An arginine on a loop stands out in this site, which is otherwise built mostly from helices. It belongs to our target, a VapC family toxin from a type II toxin-antitoxin system of Nocardioides.

The target's sequence is: MILVDTSVWIEHLRRTGSRAHREFRDLASRDPGAIAICEPIAMELLAGPTDPHIVRRIEDQLGTLEDLAIDAAQDFRAAAALGRAVRRGGQTVRSLSDCLIAAIAMRHDTTVWHCDEDYVRIAAVTDLRHRDLRSGP

The starting design, a helical minibinder of 90 residues, is: MTAAELRNRKKKALLRRYLEIIYAEAKESGITGDALDDLVDEALRAASEFVDRVFDEHPGDADRAAEAVERAIADAESEVMRIIKSVLGR

In silico complex, binder last:
Amino acid sequence: MILVDTSVWIEHLRRTGSRAHREFRDLASRDPGAIAICEPIAMELLAGPTDPHIVRRIEDQLGTLEDLAIDAAQDFRAAAALGRAVRRGGQTVRSLSDCLIAAIAMRHDTTVWHCDEDYVRIAAVTDLRHRDLRSGP
Amino acid sequence: MTAAELRNRKKKALLRRYLEIIYAEAKESGITGDALDDLVDEALRAASEFVDRVFDEHPGDADRAAEAVERAIADAESEVMRIIKSVLGR
Repeated sequence: MILVDTSVWIEHLRRTGSRAHREFRDLASRDPGAIAICEPIAMELLAGPTDPHIVRRIEDQLGTLEDLAIDAAQDFRAAAALGRAVRRGGQTVRSLSDCLIAAIAMRHDTTVWHCDEDYVRIAAVTDLRHRDLRSGP
Repeated sequence: MTAAELRNRKKKALLRRYLEIIYAEAKESGITGDALDDLVDEALRAASEFVDRVFDEHPGDADRAAEAVERAIADAESEVMRIIKSVLGR
């Protein structure tokens, strides 16, 4: 299972031609059953567009994916701890939402695909498995 | 199950079936890049619109609408091939 972060979804939805766009398309083509979603990512994706037809299309597409369930008793506090750990390591995260996504991914033993420095910083101080798609072919 | 829940369940089922066929055909026929993106977008739109139309046309009879969607799932290969020809046959 691969949890595809909002930053990769945006490249796919905008068809940017980036590495993230191409890698997401290749994954979906090769193994569509491996793609996971979680509620914080869904929230970020559904919050962007204002056209209800676009919102509906995104919602329908996300509904075809495997959902990694959030655990409110654990994940929000784990996310806060991740934010503190990154600061103790001398960095900061730009988004506590990324900390929440990372916490969910680690609890589900799932790799995060992303284009966001936050996950690199989180992975420097945790066992987060991730794939940084910002660079390369 | 509510009528709304049944509609959503059947919509997800049809969408998943359409995507399964799209990706299998794309692999076999070498469809990639923007053409594949276009097929995926059209398949999602077509499946969603079909399900919404069928349920809207049978207010108060969600079971009848669900049966129509099940028939569309069973016939999905022919409809997806028609979509592929329409999008890529230009």

That loop arginine is Arg15, and it meets Asp37, Asp38 and Asp41 on the binder's second helix. The binder's first helix lies across the target's Asp60, Gly63 and Thr64, and sets its Tyr23 against the target's Ala28, Ser29 and Pro32. Every structure here, and every verdict on whether binding rises, falls or holds, is computed rather than measured. Each mutant is made from and compared with the best sequence so far, the working design.

What happens with R17K/E67R, on the binder's first and third helices? The mutant scores about level with the working design and is not kept. Neither position has a lasting contact with the target before or after, which probably explains why even a charge reversal passes unnoticed.

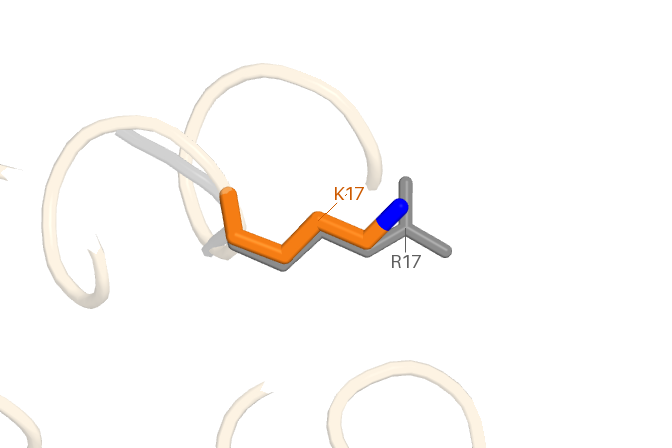
R17K is shown with no target residue near enough to draw; in the close-ups, old side chains are gray, new ones orange and target residues blue. The close-ups each come from a single predicted structure, whose polar contacts are dashed; the text counts only contacts that most of the models share.

How about L36F, an aromatic ring on the second helix? It scores below the working design. Leu36 rests against the target's Arg25, and phenylalanine extends that contact to Ala28 and Ser29. But the binder's Tyr23 loses those same neighbours, and its Arg16 loses a hydrogen bond to the backbone of the target's Thr64. The ring seems to compete for a surface that is already occupied.

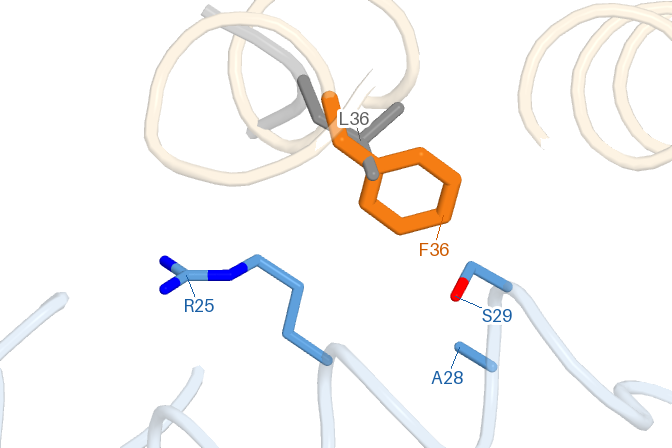
L36F is shown with the target's Arg25, Ala28 and Ser29.

Where would you place K12Q/D37W/D38G? This one scores far below the working design and has no reliably predicted binding position. Beforehand, the binder's Lys12 touches the target's Gly63, and its Asp38 pairs with Arg15. Its Asp37 forms a salt bridge with the target's Arg25, hydrogen-bonds to His21 and contacts Arg15. Removing acids from such a basic patch is the likely harm, though no substitution is tested alone.

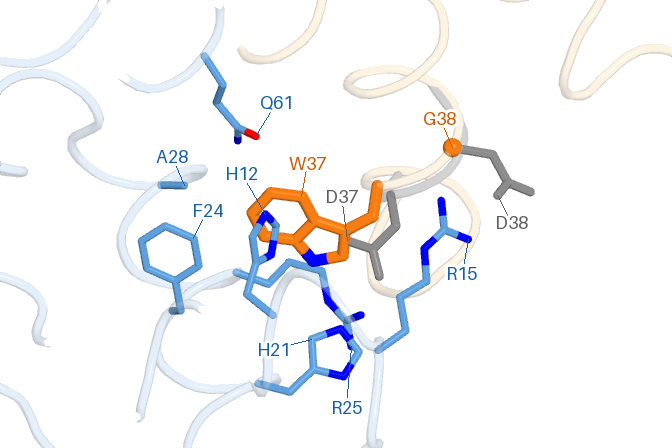
D37W and D38G are laid onto the earlier pose, near target residues including Arg15, His21 and Arg25.

What if L19Q/L44T makes a leucine polar on each of the first two helices? The result scores below the working design. Position 19 only grazes the target's Thr64 either way. Leu44 lies against the target's Gln61, whereas threonine meets Asp60, and the binder's Leu36 comes away from Arg25. The helices may seat less well without the leucines, but we cannot divide the blame.

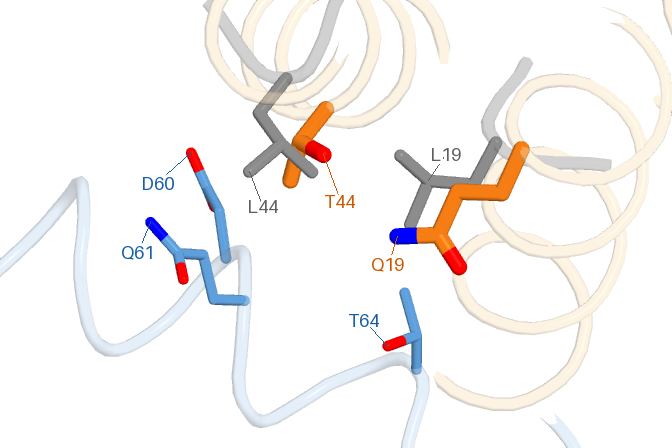
L44T and L19Q appear with the target's Asp60, Gln61 and Thr64.

Does E49D, which shortens an acid on the second helix by one methylene, change anything? It scores above the working design and takes its place. Glu49 has no steady partner, but Asp49 forms a salt bridge with the target's Arg56, and the binder's neighbouring Ser48 gains a hydrogen bond to that arginine. With the charge unchanged, the benefit presumably lies in where the shorter side chain holds its carboxylate.

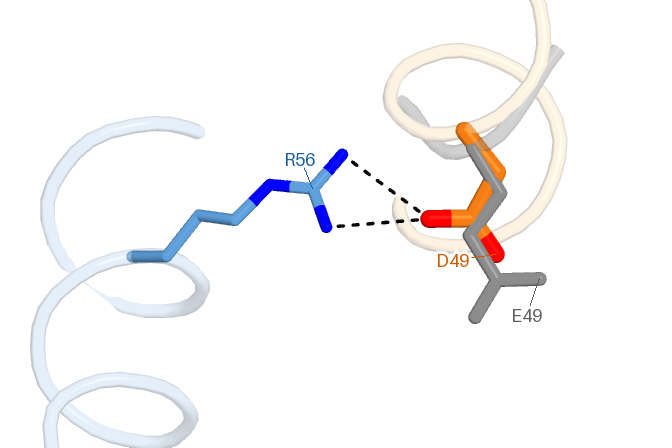
E49D is shown beside the target's Arg56.

And S48F, one position back? The mutant scores far below the working design, and its placement on the target becomes uncertain. Ser48 hydrogen-bonds to the target's Arg56 and Asp60. Phenylalanine has no hydroxyl to offer, and its ring is probably too bulky for this close, polar junction.

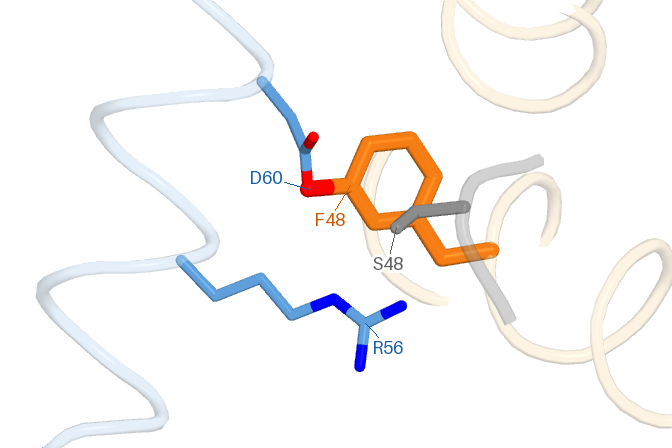
S48F is shown with the target's Arg56 and Asp60.

How does L15Y/K27T fare on the first helix? It scores far below the working design. Tyr15 keeps the leucine's packing against the target's Asp60 and Thr64 and adds a hydrogen bond to Asp60. Lys27 brushes the target's Ser29 and Arg30, and threonine only Ser29. Elsewhere, the binder's Ser48 and Asp49 lose their side-chain links to Arg56. A new hydrogen bond may be a poor trade when it comes with a disturbed network nearby.

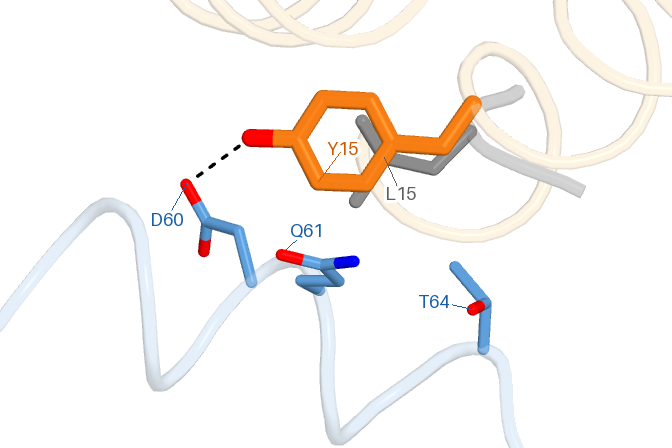
L15Y appears with the target's Asp60, Gln61 and Thr64.

What do you expect from S48T/V87I, which adds one carbon at each position? The pair scores far below the working design. Position 87, on the third helix, makes no steady target contact in either form. Thr48 keeps the hydrogen bond to the target's Asp60 but merely presses against Arg56, to which serine hydrogen-bonds. The binder's Lys11 also settles against Asp60, while its Leu19 leaves Thr64. Threonine's extra methyl is the likelier culprit, although it is not isolated here.

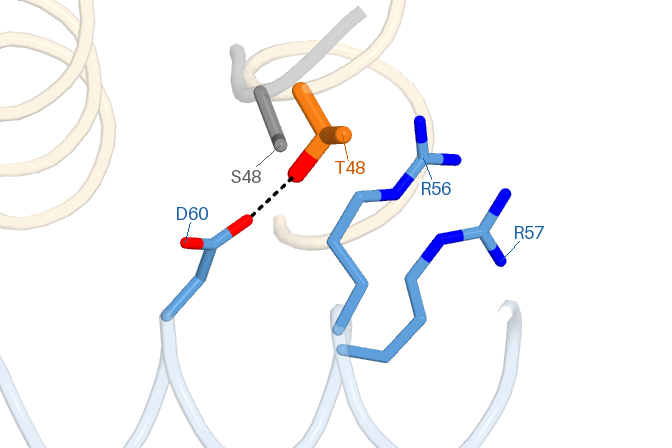
S48T is shown with the target's Arg56, Arg57 and Asp60.

What comes of R16Q/D38W, which replaces two charged side chains with neutral ones? It scores below the working design. The binder's Arg16 hydrogen-bonds to the target's backbone at Gly63, Thr64 and Leu65, whereas the shorter glutamine reaches only Thr64. Trp38 leans on the target's Arg15 in place of a salt bridge, and the binder's Asp37 loses its backbone hydrogen bond to that arginine. Either substitution could account for the decline.

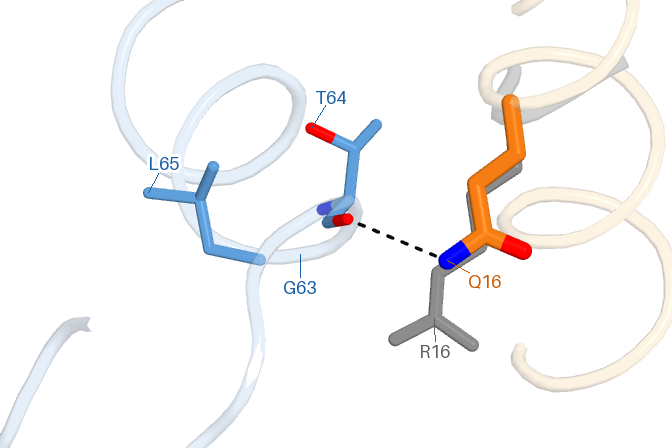
R16Q appears with the target's Gly63, Thr64 and Leu65.

Where does K12R/K27N/S48T land? This mutant scores below the working design. Arg12 touches the target's Gly63 just as lysine does, and Asn27 gains hydrogen bonds to the target's Ser29. Thr48, however, again bonds to Asp60 and not Arg56, while the binder's Asp49 loses its salt bridge and its Leu19 loses Thr64. Both threonine mutants thus point to the bonds around Arg56 as worth protecting.

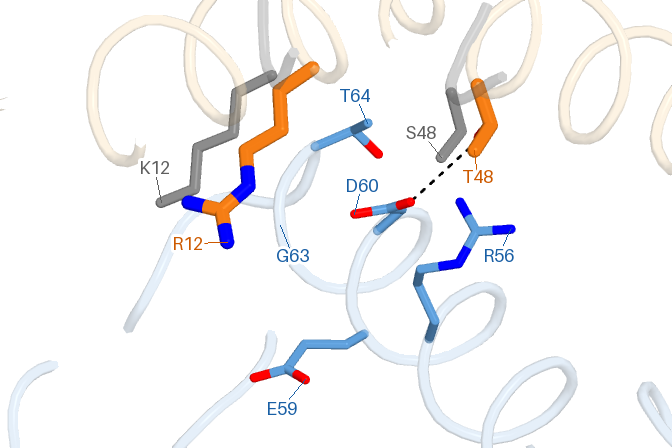
S48T and K12R are shown with target residues including Arg56, Asp60 and Gly63.

What about R16K/D37E, which keeps both charges and alters their reach? It scores above the working design, and both substitutions are carried forward. Glu37 retains the aspartate's contacts with the target's Arg15, His21 and Arg25 and adds a salt bridge to Arg15. Lys16 still lies against the target's Thr64 but gives up the backbone hydrogen bonds. The binder also loses the salt bridge from Lys11 to Asp60 and the packing of Leu36 against Arg25. Plausibly, an acid long enough to span both arginines outweighs these losses.

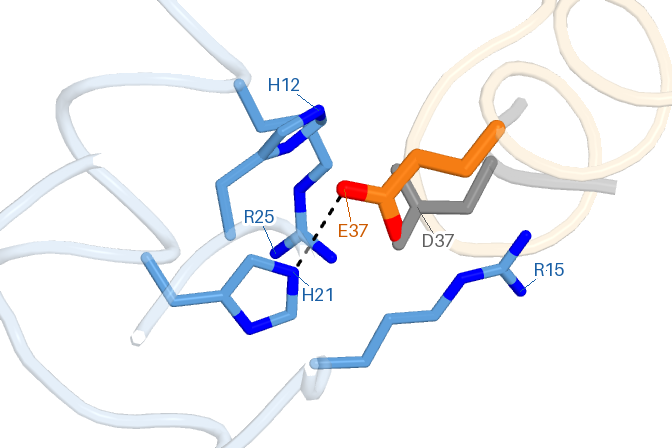
D37E is shown among the target's His12, Arg15, His21 and Arg25.

How does E37T do on its own? It scores far below the working design, with no dependable pose predicted. Threonine is short, branched and neutral, so it cannot replace glutamate's salt bridges to the target's Arg15 and Arg25, and it may fall short of His21. This time the cost belongs to position 37 alone.

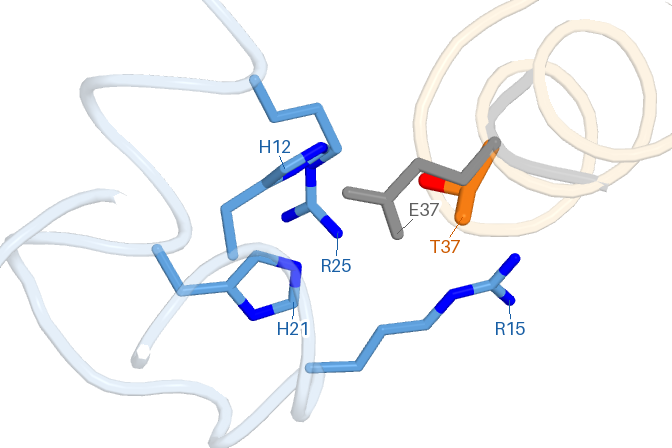
E37T is laid onto the earlier pose beside the target's His12, Arg15, His21 and Arg25.

What follows from K12N/K16R on the first helix? The mutant scores above the working design and replaces it. Asn12 keeps the contact with the target's Gly63. The restored Arg16 rests against Thr64 and regains a hydrogen bond to the backbone of Gly63, although the binder's Leu44 slips off Gln61. A guanidinium group suits backbone carbonyls well, which may explain the gain, but Asn12 could share the credit.

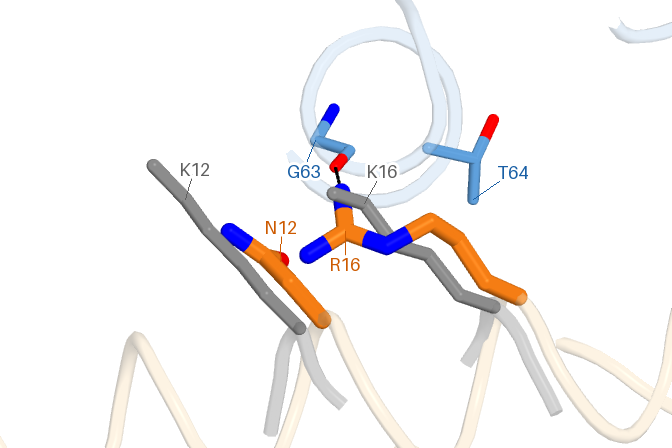
K16R and K12N appear with the target's Gly63 and Thr64.

And if we make K11H/E37N? This scores far below the working design, and the complex can no longer be modelled with confidence. The binder's Lys11 sits near the target's Arg56, so histidine might be expected to ease a repulsion. Asparagine at position 37, though, has no charge for Arg15 and Arg25. Given the threonine result there, the missing acid is the probable cause.

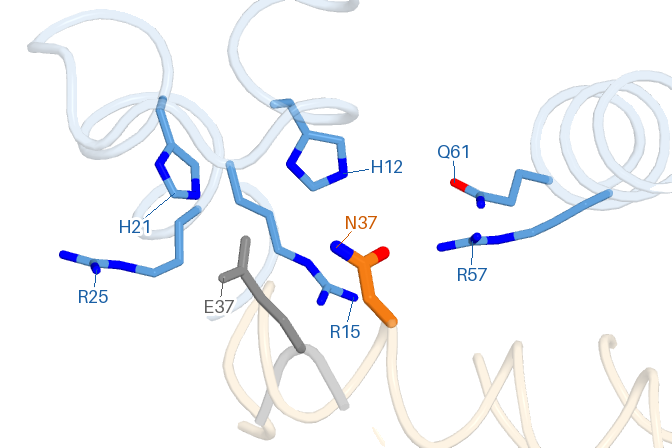
E37N is shown with target residues including Arg15, His21 and Arg25.

What does D75N do by neutralizing an acid on the third helix? It scores about the same as the working design, which stays as it is. Neither side chain engages the target steadily. The binder's Leu44 regains its contact with Gln61, to no evident benefit.

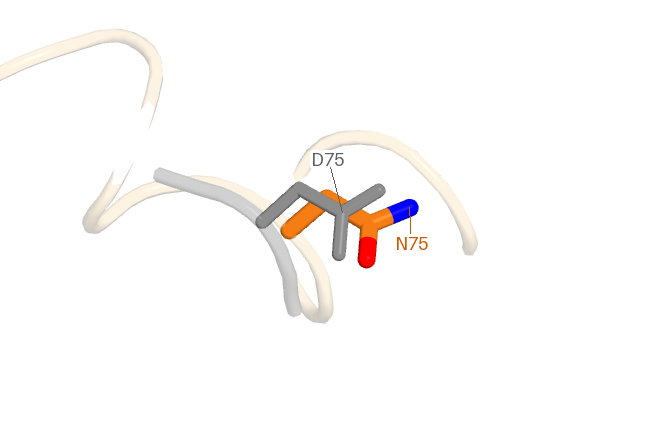
D75N is shown with no target residue close enough to draw.

How would you rank I22V/T32E/L39V, spread over the first helix, the connecting loop and the second helix? It scores above the working design, and all three substitutions are kept. None of these positions has a steady target contact before or after, and the binder's Leu15 actually loses its packing against Thr64. The contacts do not explain this gain.

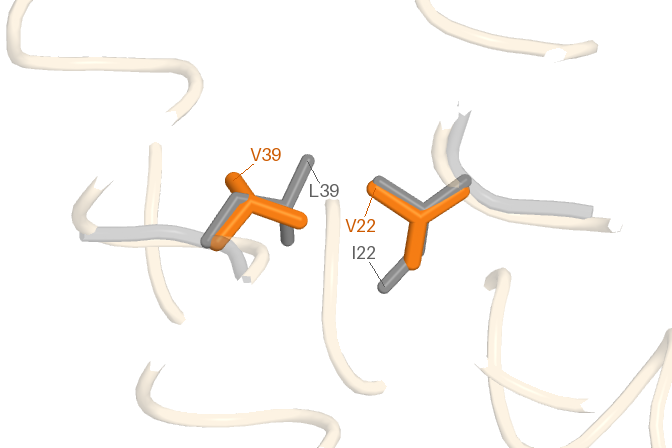
I22V and L39V are shown with no target residue close enough to draw.

That mutant is the best design overall. It carries K12N/I22V/T32E/D37E/L39V/E49D, scores far above the starting design and has a confidently predicted interface.

Its sequence is: MTAAELRNRKKNALLRRYLEIVYAEAKESGIEGDALEDVVDEALRAASDFVDRVFDEHPGDADRAAEAVERAIADAESEVMRIIKSVLGR

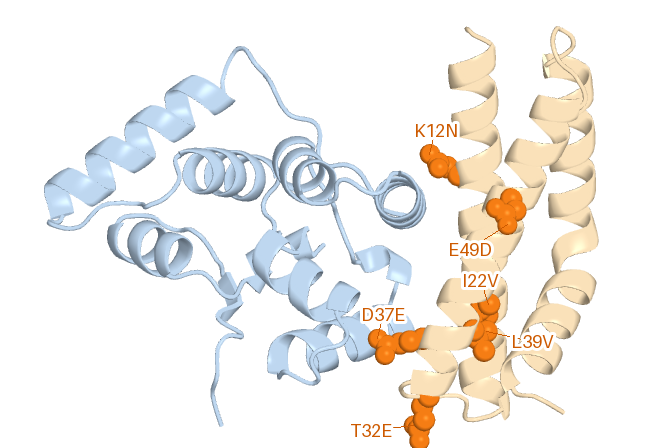
The whole final complex shows the target in pale blue and the binder in pale orange, with side chains that differ from the start as orange spheres.

So what does this target want from a binder? The predictions favor an acidic second helix facing its arginines. The binder's position 37 is central, ideally as a glutamate reaching the target's Arg15, His21 and Arg25. Around it in the final model, the binder's Asp38 and Asp41 pair with Arg15, and its Asp34 with Arg25. Farther along, the predictions favor a small serine at 48, bonded to the target's Arg56 and Asp60, and aspartate over glutamate at 49, which joins the binder's Asp52 in pairing with Arg56.

On the first helix, the favored design uses Arg16 to reach the target's backbone at Gly63, Leu15 and Leu19 to cover Asp60 and Thr64, and Tyr23 to cover Ala28, Ser29 and Pro32, though none of these is tested alone. The predictions argue against a neutral residue at 37, a bulky or branched one at 48, a phenylalanine at 36, and new contacts that come at the expense of the bonds to the target's Arg56.